Scientist: How does a nanobody grip a patch of strands and loops where charged side chains lie among hydrophobic ones? Covering the greasy parts is favourable, but any polar group that loses its water needs a new partner. The target here is the bacterial 3-phenylpropionate/cinnamic acid dioxygenase ferredoxin subunit.

Its sequence is: MQLAAKLNDIPNWGKKVVELNGVQVVFVNVKGEIFACENECPHQGSPLNAGIVKDGPTLSCPRHGYKFNLRTGACIDYPEFLLKTYPVKIDGDDVYVELG

The starting nanobody, 125 residues long, is: DVQLVESGGGLVQPGGSLRLSCAASGRSVSSYNMGWFRQAPGKEREFVVAITAVGSTIDAVSLEGRFTISRDNAKNTVYLQINSLRPEDTAVYYCASTKFRLSYGLEDEDNYAYWGQGTLVTVSS

Colleague: Every structure and binding effect we discuss is inferred by computation, and none is measured. Numbering runs sequentially along each chain and follows no antibody scheme. Each round compares a mutation in the binder with the reference, the best design so far. At first that is the starting nanobody, which cannot be placed on the target with confidence.

Scientist: Does binding get worse or better with V54->T, in CDR2?

Colleague: Worse, the prediction says. Threonine keeps valine's branched shape but trades a methyl for a hydroxyl. The position may prefer a nonpolar surface, though neither version has a reliable pose to support that.

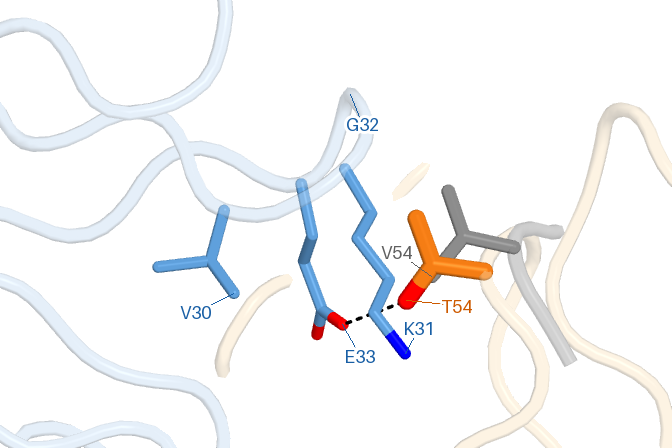
Close-up of V54->T, with the old side chain gray, the new one orange, and target residues V30, K31, G32 and E33 blue. The close-ups each come from a single predicted structure, whose polar contacts are dashed; the text goes by what most predictions agree on, which may be fewer bonds.

Scientist: Does F100->P, in CDR3, make this a weaker binder?

Colleague: Yes, it is predicted to be weaker. Proline removes the aromatic ring and restricts the backbone. Either could matter, and the docking is too uncertain to separate them.

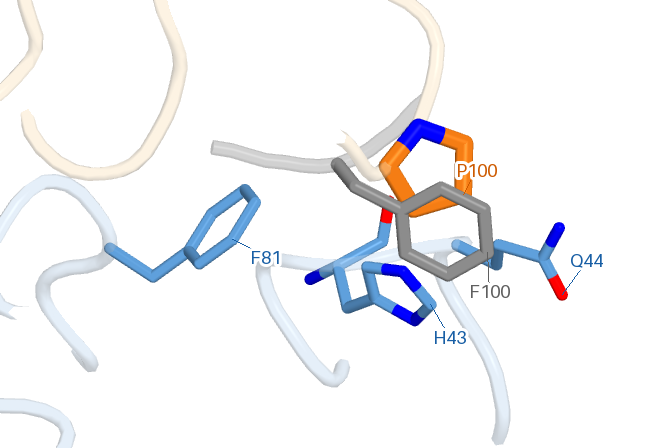
F100->P with target residues H43, Q44 and F81, the old binder laid onto the new pose.

Scientist: Which way does affinity move with S56->K, in CDR2?

Colleague: Downward, as computed. A small hydroxyl side chain becomes long and positively charged. Size or charge may be unwelcome, but there are no dependable contacts to consult.

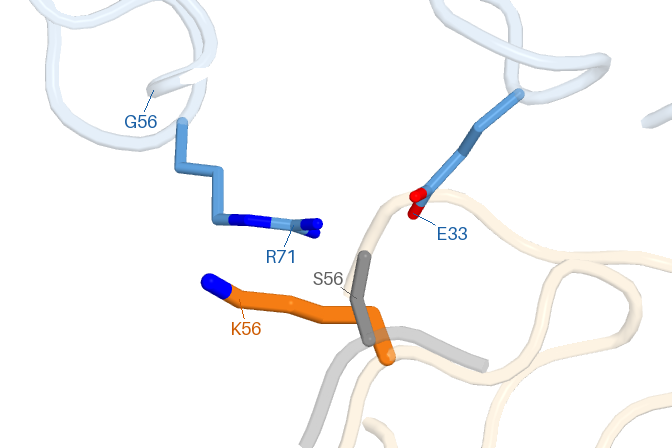
S56->K with target residues E33, G56 and R71.

Scientist: Is L102->M, in CDR3, better, worse or the same as the reference?

Colleague: Worse, by prediction. Methionine is also hydrophobic, but unbranched and more flexible. With the pose unresolved, I can only suggest that leucine's shape matters.

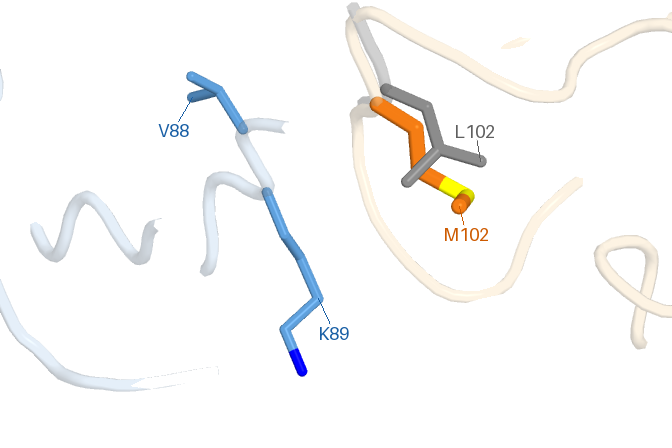
L102->M with target residues V88 and K89.

Scientist: Characterise the effect of R101->F, in CDR3.

Colleague: Unfavourable: modelled binding suffers. A flexible, charged hydrogen-bond donor gives way to a rigid hydrophobic ring. Neither version docks convincingly, so the cause stays open.

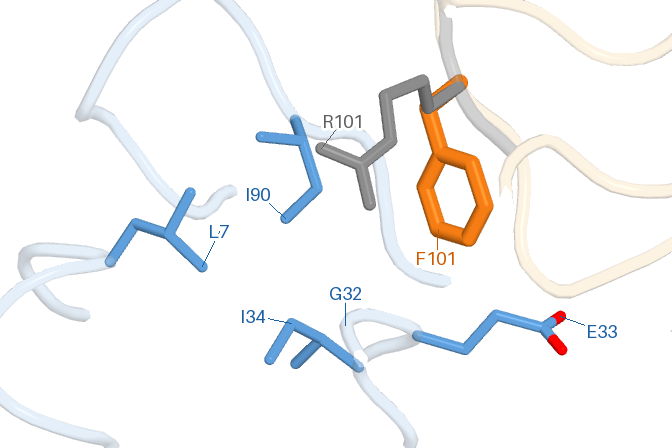
R101->F with target residues L7, G32, E33, I34 and I90.

Scientist: Does binding get worse or better with L102->H?

Colleague: It is expected to get worse. Histidine puts a polar ring at this CDR3 position. Together with methionine, that hints at a preference for a branched aliphatic side chain, although the placement remains doubtful.

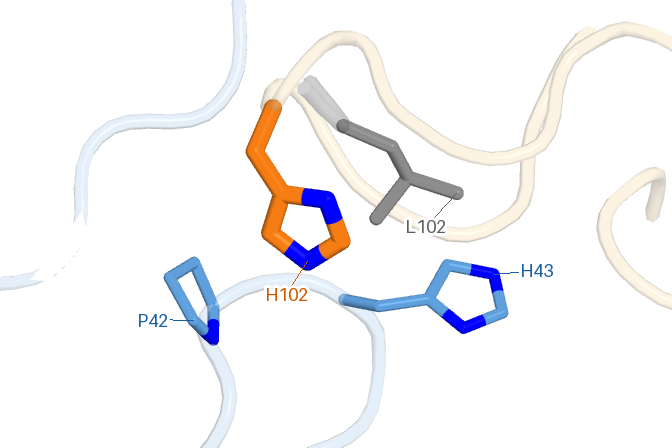
L102->H with target residues P42 and H43, the old binder laid onto the new pose.

Scientist: Does F100->T weaken the binder?

Colleague: Yes, according to the prediction. Threonine removes the ring without imposing proline's backbone constraint, so the missing ring may be the common problem. No trustworthy pose shows what it touches.

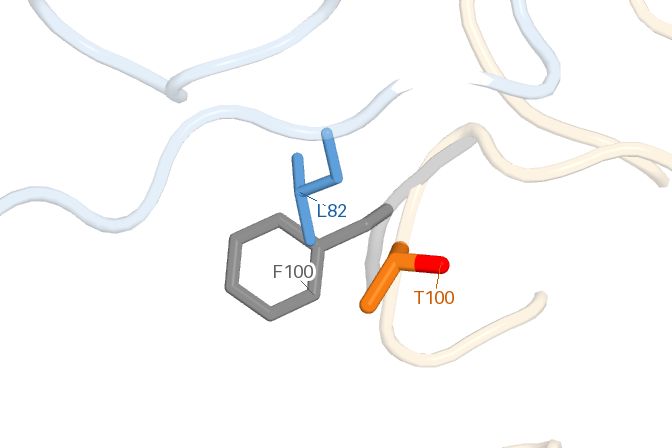
F100->T with target residue L82, the old binder laid onto the new pose.

Scientist: Which direction does affinity take with F100->H?

Colleague: Downward, in the model. Histidine is aromatic, but smaller and more polar than phenylalanine. The pose is again uncertain, but a flat ring alone seems insufficient.

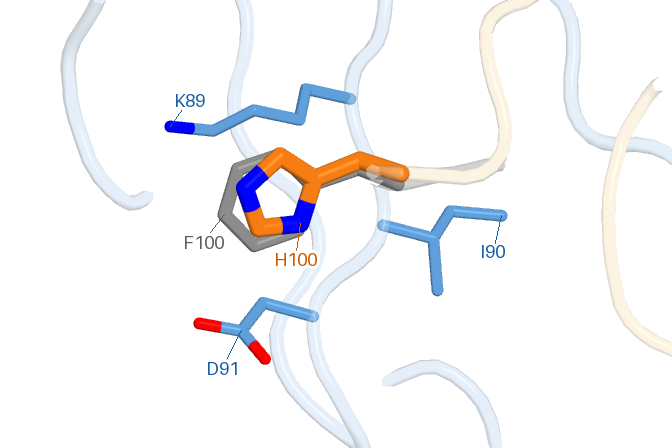
F100->H with target residues K89, I90 and D91.

Scientist: Is I58->N, in CDR2, better, worse or the same as the reference?

Colleague: Its predicted binding is worse. A hydrocarbon side chain becomes a polar amide, which costs more to take out of water. That is a possible reason, with no settled pose behind it.

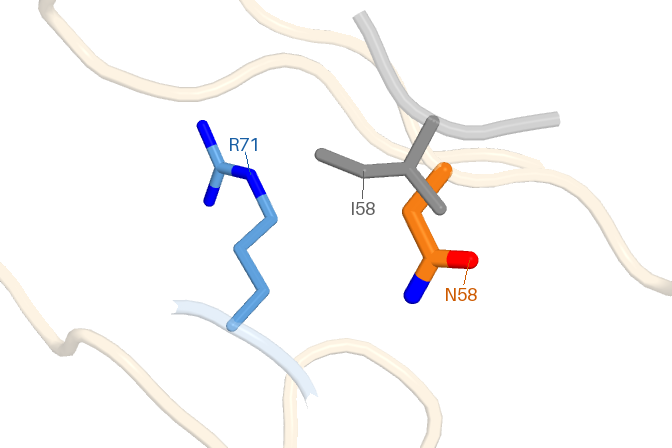
I58->N with target residue R71.

Scientist: Characterise the effect of S103->F, in CDR3.

Colleague: Unfavourable: computed binding declines. Phenylalanine removes a hydroxyl and adds considerable bulk. Without a credible placement, I cannot distinguish crowding from a lost hydrogen bond.

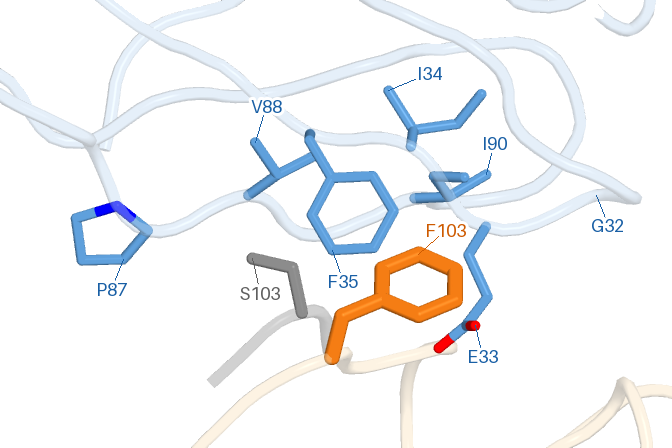
S103->F with target residues including I34, F35, P87 and V88.

Scientist: Does binding get worse or better with F100->Y?

Colleague: Most likely neither: the prediction is about the same, and the starting design remains the reference. Tyrosine retains the six-membered aromatic ring that proline, threonine and histidine all lack. I infer that this ring is the useful feature, even though the pose is still unsettled.

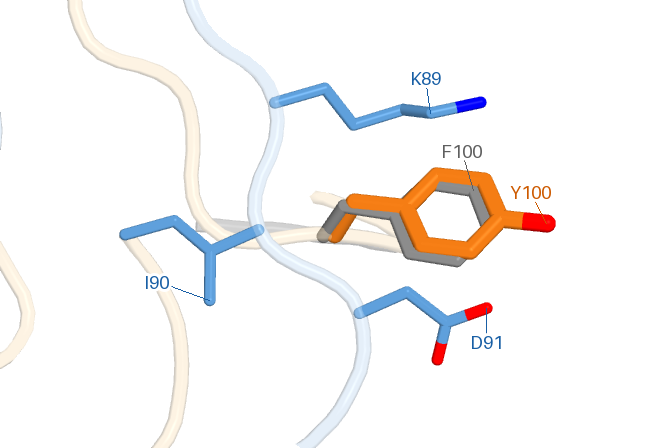
F100->Y with target residues K89, I90 and D91.

Scientist: Does Y32->G, in CDR1, make this a weaker binder?

Colleague: No, it is predicted to be a stronger one, and it becomes the reference. The nanobody now has a pose definite enough to read, yet its G32 makes no consistent contact with the target. Removing the large ring may free the neighbouring loops, or glycine may allow a different backbone shape. Direct contacts don't explain the gain.

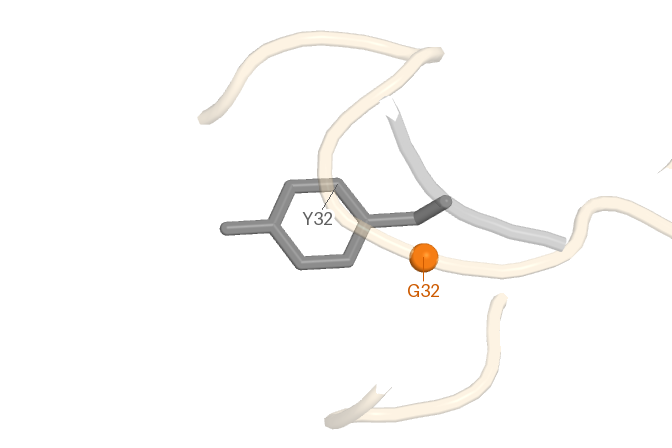
Y32->G, with no target residue close enough to be drawn.

Scientist: Which way does affinity move when I58->P is added?

Colleague: Upward, as modelled, so the reference now carries both Y32->G and I58->P. Proline rests against the target's R71, as isoleucine does, while over in CDR3 the binder's S103 loses contact with the target's F35. Unlike asparagine, proline keeps this position nonpolar, and it may also stiffen CDR2 in a useful shape. Whether the shift at S103 helps is unclear.

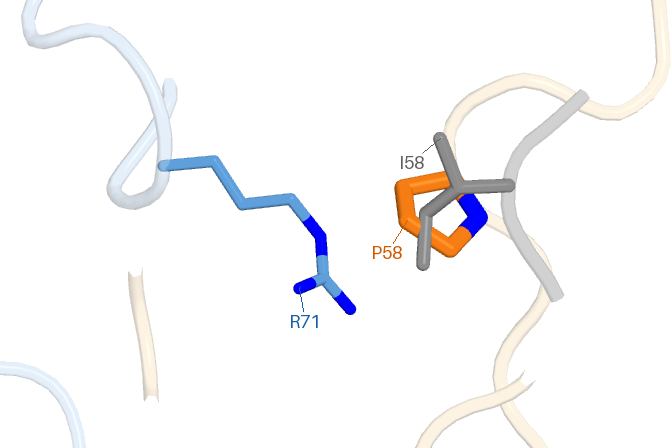
I58->P with target residue R71.

Scientist: Is L102->F better, worse or the same as this reference?

Colleague: Worse, by prediction, so leucine stays. Both side chains lie against the target's K89, but the binder's neighbouring S103 changes partners. It loses its packing against the target's V88, along with the hydrogen bonds from its backbone and side chain to the V88 backbone. Instead it bonds to the backbone of the target's I34, touches F35, and bonds through its own backbone to R71. The bulkier ring plausibly displaces the loop, and the new contacts seem not to repay the loss.

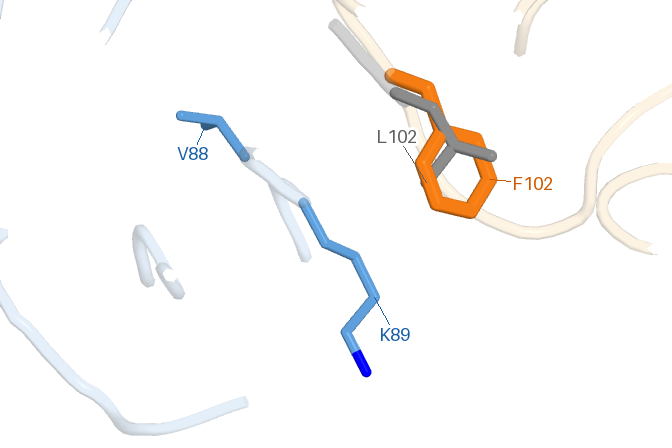
L102->F with target residues V88 and K89.

Scientist: Characterise the effect of D110->S, in CDR3.

Colleague: Favourable: predicted binding improves, and the mutation joins the reference. Neither aspartate nor serine touches the target persistently, so contacts offer no explanation. Removing a negative charge might alter the loop's conformation or its longer-range electrostatics.

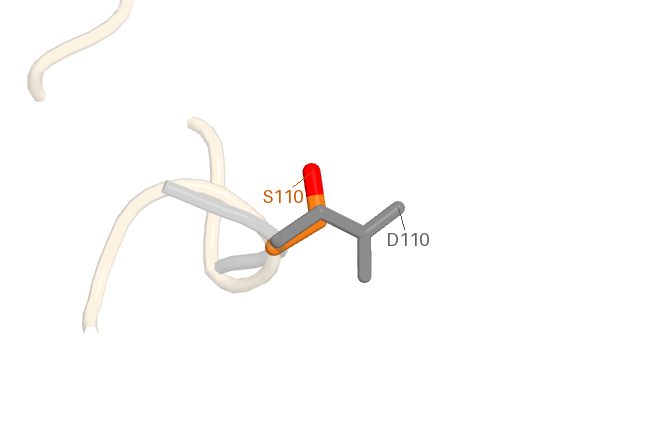
D110->S, with no target residue near enough to be drawn.

Scientist: Does binding get worse or better with Y104->F, in CDR3?

Colleague: Most likely neither. Computed binding is about level, so the reference keeps tyrosine. Either ring nestles against the target's M1, P87 and V88, which suggests that the ring does the work on this hydrophobic patch and the hydroxyl adds little.

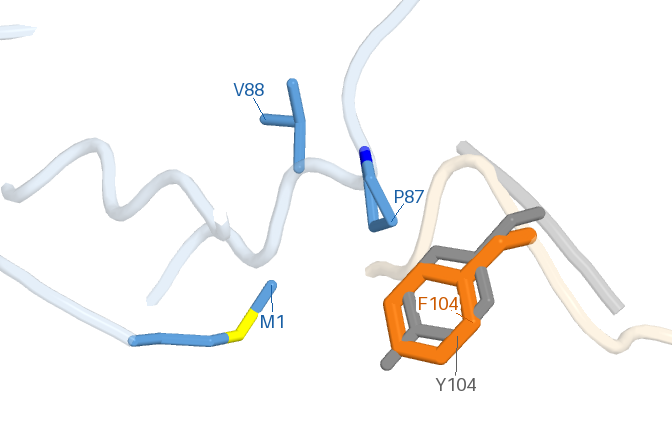
Y104->F with target residues M1, P87 and V88.

Scientist: Does S56->N make this a weaker binder?

Colleague: Yes, it is predicted to be far weaker, and serine stays. Both residues hydrogen-bond to the target's E33, so that contact doesn't account for so large a drop. Since lysine also fares worse here, this part of CDR2 may need a small side chain, with the larger amide keeping its bond at the expense of the surrounding fit.

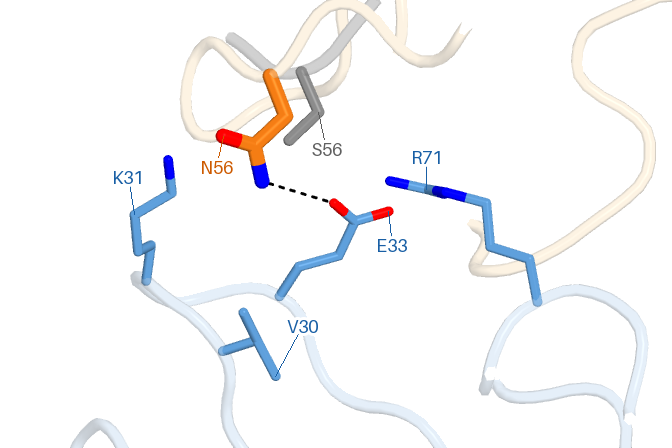
S56->N with target residues V30, K31, E33 and R71.

Scientist: Which design comes out best overall?

Colleague: The one carrying Y32->G, I58->P and D110->S. It is predicted to bind far better than the start, with moderate confidence in the modelled interface.

Its sequence is: DVQLVESGGGLVQPGGSLRLSCAASGRSVSSGNMGWFRQAPGKEREFVVAITAVGSTPDAVSLEGRFTISRDNAKNTVYLQINSLRPEDTAVYYCASTKFRLSYGLEDESNYAYWGQGTLVTVSS

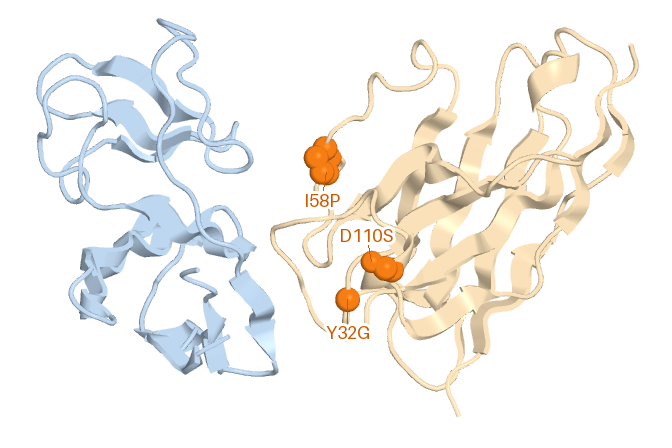
The whole final complex, with the target pale blue, the binder pale orange and the side chains that differ from the start as orange spheres.

Scientist: What does this target want from a binder?

Colleague: The predictions favour a CDR3 that lies along the target strand from V88 to D91 and satisfies its backbone polar groups. The binder's R101 pairs backbone to backbone with the target's I90, packs against it, and hydrogen-bonds to the backbone of the target's G32. The binder's S103 holds the target's V88 through both backbone and hydroxyl. Phenylalanine is disfavoured at both binder positions, at least in the uncertainly placed starting design.

Hydrophobic side chains flank those bonds. Binder position 100 favours phenylalanine or tolerates tyrosine, with F100 lying over the target's K89 and D91. Position 102 favours leucine over methionine, histidine or phenylalanine, perhaps because it fits the hydrocarbon stem of K89 without shifting the loop. Position 104 accepts tyrosine or phenylalanine against the target's M1, P87 and V88.

In CDR2, the binder's T52 and V54 cover the target's E33, with V54 also reaching the target's G32, while the binder's S56 gives E33 a polar partner. The predictions favour valine at 54, a small serine at 56, and proline at 58 against the target's R71. Away from direct contact, they favour glycine at binder position 32 and serine at 110. They argue against polar replacements at 54 and 58, a larger residue at 56, losing the six-membered ring at 100, and bulk at 102 that draws S103 away from the target's V88.